The target is HypA, a hydrogenase maturation factor from the Terrabacteria group, and the binder is a nanobody of 119 residues.

Target sequence: MHELSVASDLLELVQAELKGQEVQVESIHLKLGVLAGVVKEALEFSFEVVTQRTELAGAKLLIEDVPLGIYCLNCKAEKVLEGVQSLRCPECGQLSGDIRQGKELELVTLAVRDLERQEVYG

Starting nanobody: QVQLVESGGGLVQAGGSLRLSCGASGTGIDILLMGWYRQASGKQRELVASILKSGLLLYADSVKGRFTISRDNAKNTVYLQMNSLKPEDTAVYYCKARIRIRGIENDYWGQGTQVTVSS

Predicted complex (target, then binder):
Amino acid sequence: MHELSVASDLLELVQAELKGQEVQVESIHLKLGVLAGVVKEALEFSFEVVTQRTELAGAKLLIEDVPLGIYCLNCKAEKVLEGVQSLRCPECGQLSGDIRQGKELELVTLAVRDLERQEVYG
Amino acid sequence: QVQLVESGGGLVQAGGSLRLSCGASGTGIDILLMGWYRQASGKQRELVASILKSGLLLYADSVKGRFTISRDNAKNTVYLQMNSLKPEDTAVYYCKARIRIRGIENDYWGQGTQVTVSS
Repeated sequence: MHELSVASDLLELVQAELKGQEVQVESIHLKLGVLAGVVKEALEFSFEVVTQRTELAGAKLLIEDVPLGIYCLNCKAEKVLEGVQSLRCPECGQLSGDIRQGKELELVTLAVRDLERQEVYG
Repeated sequence: QVQLVESGGGLVQAGGSLRLSCGASGTGIDILLMGWYRQASGKQRELVASILKSGLLLYADSVKGRFTISRDNAKNTVYLQMNSLKPEDTAVYYCKARIRIRGIENDYWGQGTQVTVSS
């Protein structure tokens, strides 16, 4: 049900940004972090359900997966992790609570027809 | 009945940082969206960033990578962390909330807070 809520919010947000414009949305670019609490395939399905009777029917939802990333104090560097099971630096093994990426749930941009492009920032 | 209380504006040097906050209060409120708009002198009000009830985020292109919106749901408060500020960010910043009360949705605006970024 969270995915349905995200999809509904996404529809509302896109409709608000394009209100009064005579455009067709071709695609929507969304960043989705591994820790966002959203299952990608469920979101894709929910998006089709909520848009099917709207002007957004047929728009592609392009999801950019964002992996978990931490800042390692021992290495003094950001590290991208290959899963979500551990917050240990992959080089030195030090635990980090400093999450620098992986929680994203963000509308990045829209691609529309009738103008070259109309970006919805974020 | 519904009140939006903004704080955190001010004067800052280019390259500096500011953090804005906006708390929403009222009985029986269901916050659907909170966010920030800004209006520079002689220009139209524009979106800066918003966060929807589901957690979905949106940023204006001009602030992406420099500004971060966040919220504390327990306090009905939204924050805007503004880093690497530029003179072009000078504007009055307005908090906006879309709030549903007993099934009726309305938009509410704060009174605005001035942000001035000097060269």

The site combines a helical face of the target, including D9, E12 and L13, with a strand running from L105 to V108. Numbering is sequential along each chain and follows no antibody scheme. Every structure here, and every gain, loss or neutral result, is a computed estimate and not a measurement. Each variant is built on and compared with the baseline, the best design up to that point.

We begin with L52M in the binder's CDR2, where leucine rests against target D9 and L13. The predicted outcome for engagement of the target is an improvement. Methionine keeps both contacts and adds target E12, probably because its longer, flexible chain reaches farther along the helix. L52M enters the baseline.

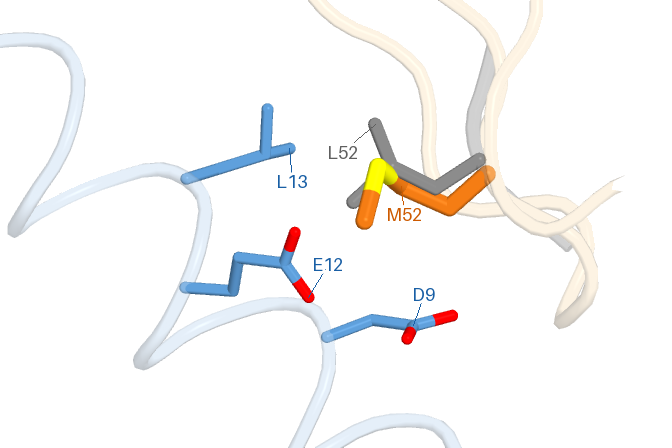
L52M beside target D9, E12 and L13, with the old side chain in gray, the new one in orange and target residues in blue. The close-ups each come from a single predicted structure, whose polar contacts are dashed; some don't hold up in repeat predictions, and the text doesn't count them.

Binder L58, also in CDR2, lies against target L13, E17 and L107. Its substitution L58H likely leaves complex formation unaffected. Histidine gives up E17 but hydrogen-bonds to the backbone of L107, and the two changes may offset each other. The baseline keeps leucine.

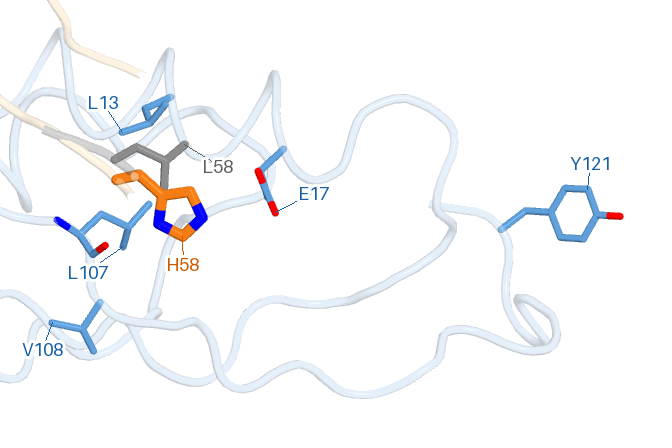
L58H with target L13, E17, L107, V108 and Y121.

M52V replaces the methionine that spans target D9, E12 and L13. Were the binder to take on this substitution, the predicted result would be a large loss of binding. No reliable pose emerges, so there are no new contacts to read. Valine may simply be too short to reach the helix as leucine and methionine do.

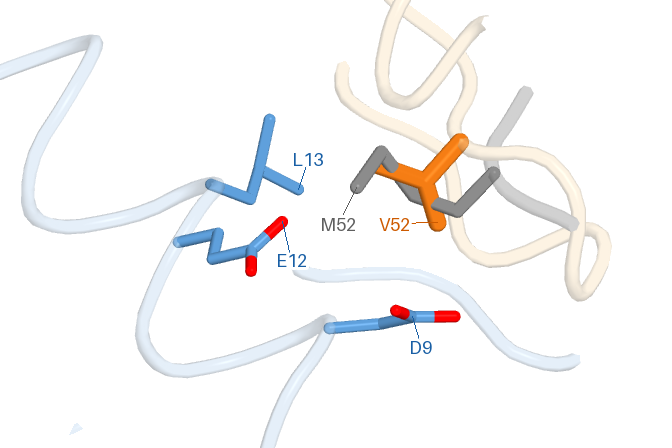
M52V with target D9, E12 and L13.

Y59Q changes a CDR2 tyrosine that leans on target E106. In its presence, modelled binding appears greatly diminished. The nanobody adopts a different pose, with glutamine against target T109 and its backbone paired with L110 and V112. The aromatic ring may help hold the original alignment, although a rearrangement this broad is hard to trace to one contact.

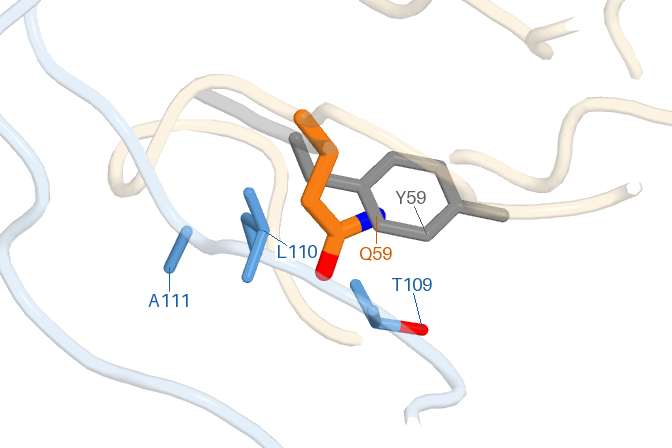
Y59Q with target T109, L110 and A111, the old binder laid onto the new pose.

L58M returns to the leucine that touches target L13, E17 and L107. This substitution seems to help predicted binding. Methionine meets the same residues, so the contacts alone do not explain the gain; a flexible hydrophobic chain may settle more comfortably between helix and strand. L58M joins L52M in the baseline.

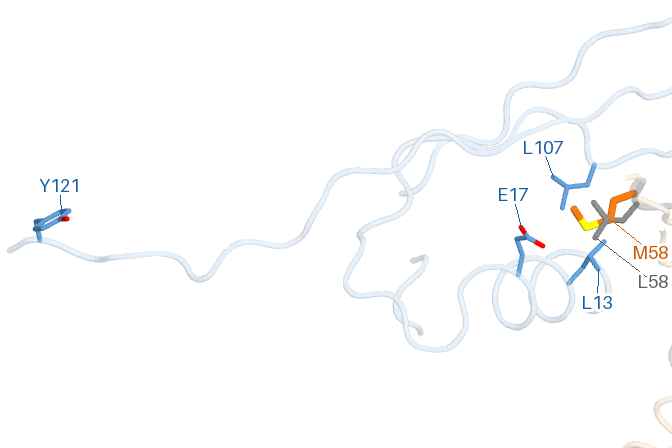
L58M with target L13, E17, L107 and Y121.

Next is L57E in CDR2. The leucine's backbone hydrogen-bonds to the backbone of target L105 and L107, while its side chain lies on E106. L57E is a predicted loss for binding. The backbone pairing survives, but the contact with E106 goes, plausibly because one carboxylate repels the other.

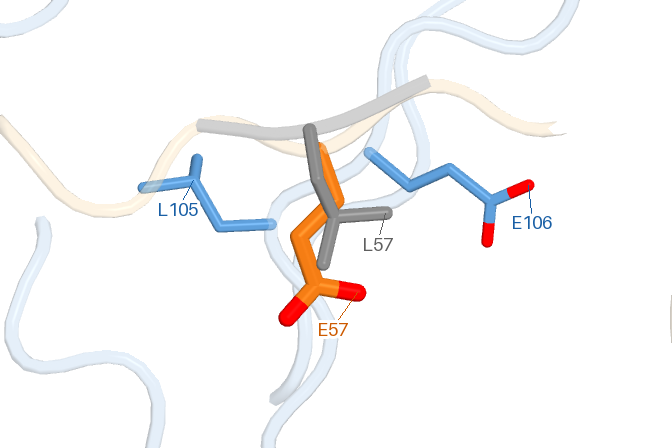
L57E with target L105 and E106.

S54R alters a CDR2 serine that touches target V6 and hydrogen-bonds to D9 through both backbone and side chain. The computed outcome for engagement of the target is essentially no change. Arginine forms a salt bridge with D9 and rests on target S5, which apparently compensates for the serine's lost contacts. Serine stays.

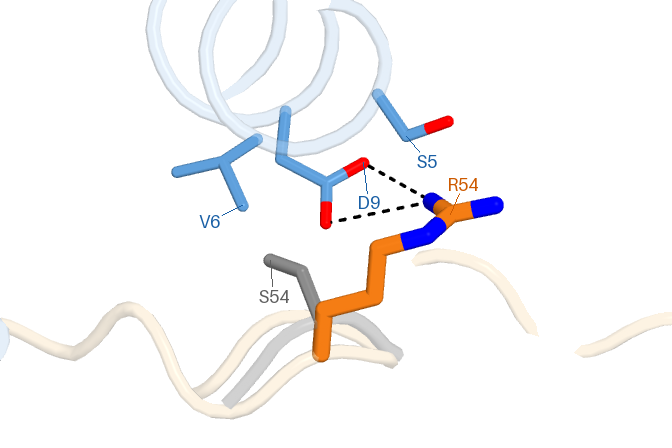
S54R with target S5, V6 and D9.

Binder L56 in CDR2 sits between helix and strand, touching target D9, L10, L13, L105 and E106. The substitution L56F likely disfavors complex formation. Phenylalanine picks up target V6 and L30 but loses D9 and L13, suggesting that a rigid ring fits this largely hydrophobic groove less well than leucine.

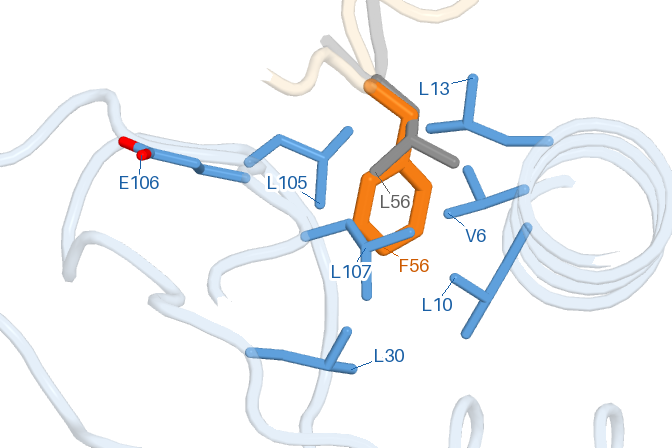
L56F with target V6, L10, L13, L30 and L105 to L107.

The neighboring binder residue, G55, only grazes target L105. Were the binder to take on G55A, we would expect no real change in binding. Alanine makes the same marginal contact, so its methyl group seems to find little to do. Glycine is retained.

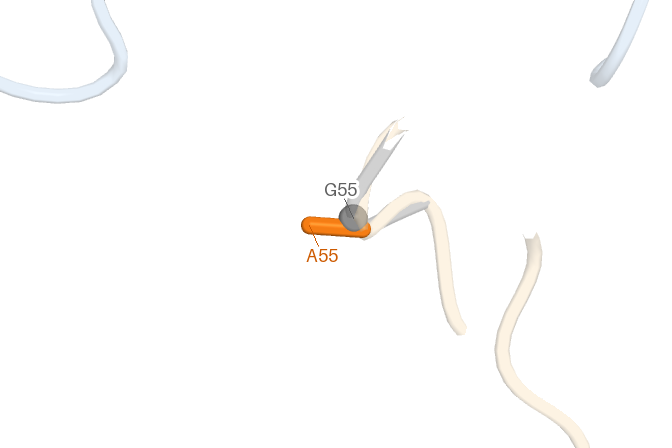
G55A, with no target residue near enough to be drawn.

S54G removes the side chain of the serine that touches target V6 and hydrogen-bonds to D9. With this substitution, predicted binding appears sharply reduced. Glycine merely brushes target D9 and L105, and the hydrogen bonds are gone. Unlike arginine, it offers D9 nothing in exchange, and it may also loosen the loop.

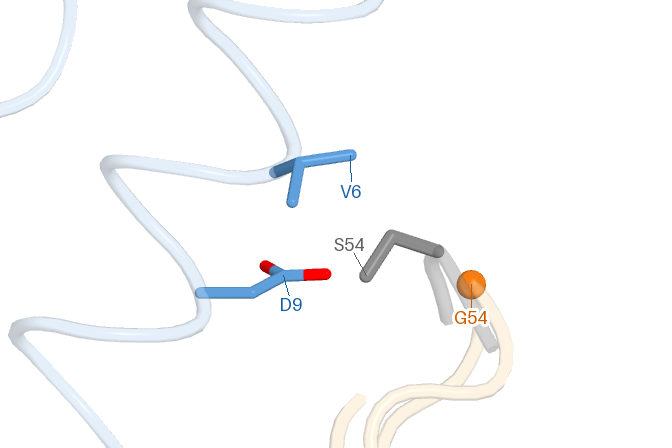
S54G with target V6 and D9.

L57T revisits the leucine that pairs with target L105 and L107 and covers E106. In the model, it seems binding-neutral. Threonine keeps the pairing and adds a hydrogen bond to the backbone of L105, but no longer lies on E106. That contact thus looks dispensable, which points to charge as the trouble with L57E. The baseline is unchanged.

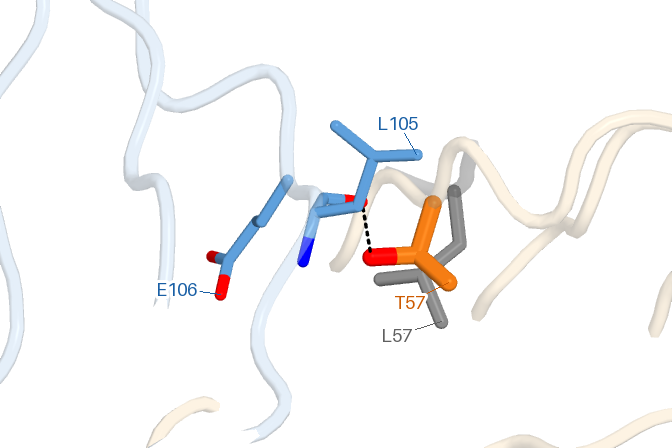
L57T with target L105 and E106.

L56W puts tryptophan in place of the leucine lodged among target D9, L10, L13, L105 and E106. It is a computed loss for binding. Tryptophan reaches target V6, L30 and L43 and hydrogen-bonds to the backbone of V6, yet it loses L13, and binder S54 loses its own contact with V6. Both aromatics give up L13, so fit probably matters more here than bulk.

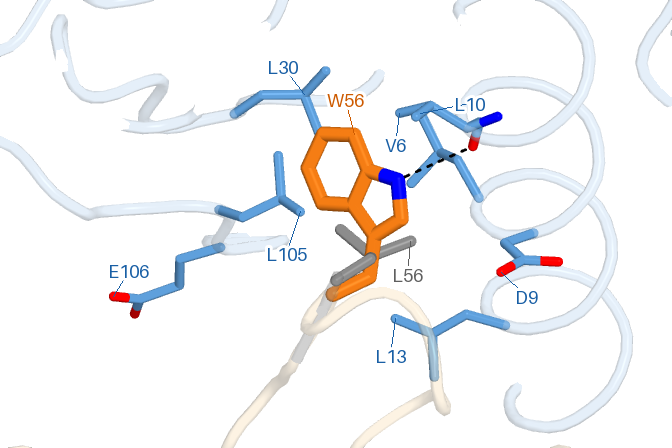
L56W with target V6, D9, L10, L13, L30, L105 and E106.

L57W places the same large side chain where leucine lies over target E106 and pairs with the strand. The expected outcome for engagement of the target is about the same as before. Tryptophan spreads across target E104, L105 and E106, hydrogen-bonds to E106 and preserves the pairing. The position appears to work mainly through its backbone, and leucine remains.

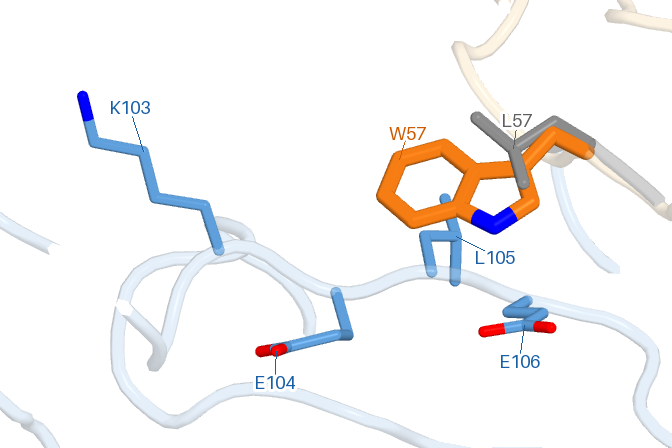
L57W with target K103, E104, L105 and E106.

In CDR1, binder L33 makes only glancing contact with target L13. L33A likely has little effect on complex formation. Alanine has no consistent contact with the target; elsewhere, binder S54 gains target S5, and binder E105 is no longer close to target E12. The leucine presumably contributes little, and the substitution is not carried forward.

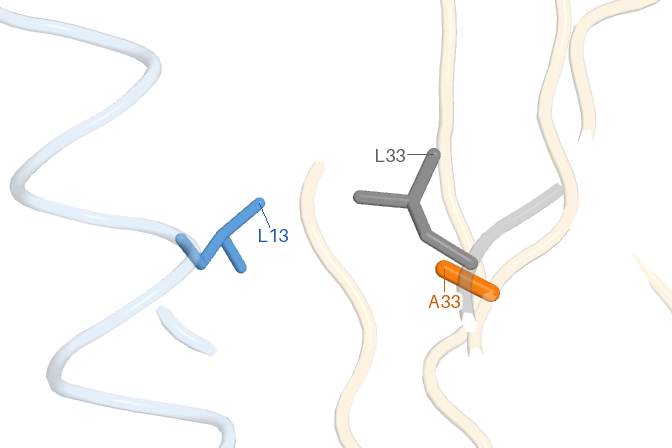
L33A with target L13.

E105K reverses the charge of a CDR3 glutamate that sits near target E12, itself negative. In its presence, predicted binding appears enhanced. Lysine lies against E12 and forms a salt bridge, so a likely repulsion becomes an attraction. Binder R98 also gains contact with target A16, and binder D107 forms a salt bridge with target K19; these may share in the benefit. E105K enters the baseline.

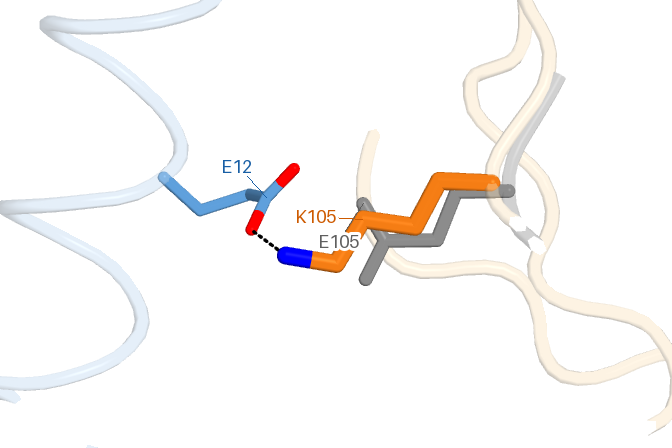
E105K with target E12, the old binder laid onto the new pose.

S54D puts aspartate in place of the serine that touches target V6 and hydrogen-bonds to D9. It seems to hurt predicted binding severely. The V6 contact and the backbone hydrogen bond persist, but the side-chain bond gives way to two negative charges side by side. Serine and arginine can both donate a hydrogen bond to D9, whereas aspartate probably repels it.

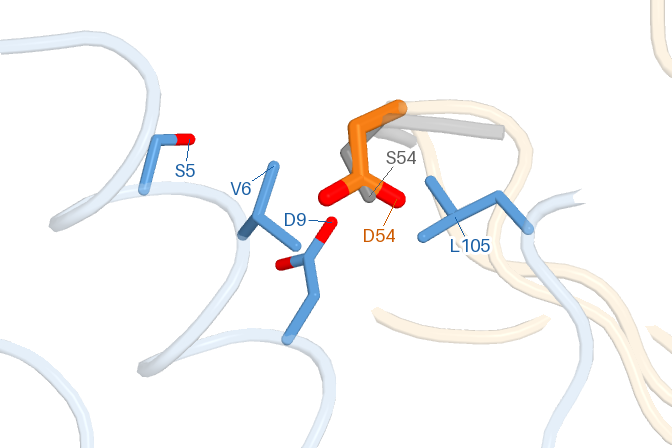
S54D with target S5, V6, D9 and L105.

The best design overall carries L52M, L58M and E105K, and is predicted to bind far better than the starting nanobody.

Final sequence: QVQLVESGGGLVQAGGSLRLSCGASGTGIDILLMGWYRQASGKQRELVASIMKSGLLMYADSVKGRFTISRDNAKNTVYLQMNSLKPEDTAVYYCKARIRIRGIKNDYWGQGTQVTVSS

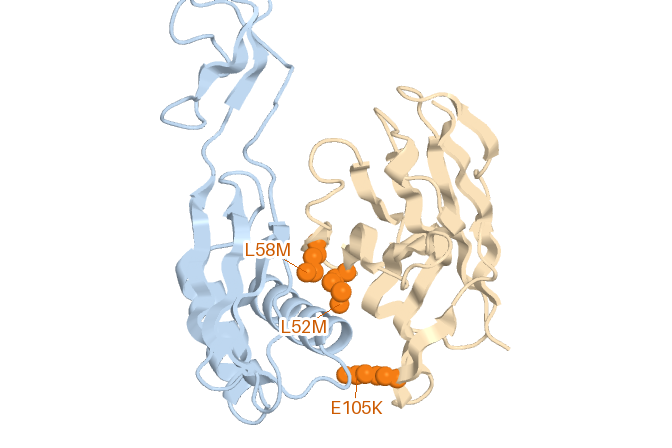
The final complex, with the target in pale blue, the binder in pale orange and the side chains that differ from the start as orange spheres.

What does this target want from a binder? The predictions favor an interface centered on CDR2, with hydrophobic side chains of the right shape: methionine at binder 52 against the helix, leucine at 56 between helix and strand, and methionine at 58 against target L107. Position 57 pairs its backbone with the target strand and accepts small or large uncharged side chains, while 59 is best left as tyrosine. Positions 33 and 55 tolerate alanine without benefit.

The acidic helix favors complementary partners: serine or arginine at binder 54 for target D9, and lysine at binder 105, alongside R98, for target E12. In the final model, binder framework residues Y37 and S50 also hydrogen-bond to target E17, though no variant tests them. The predictions argue against negative charge at binder 54, 57 or 105, aromatic rings at 56, valine at 52, glycine at 54 and glutamine at 59.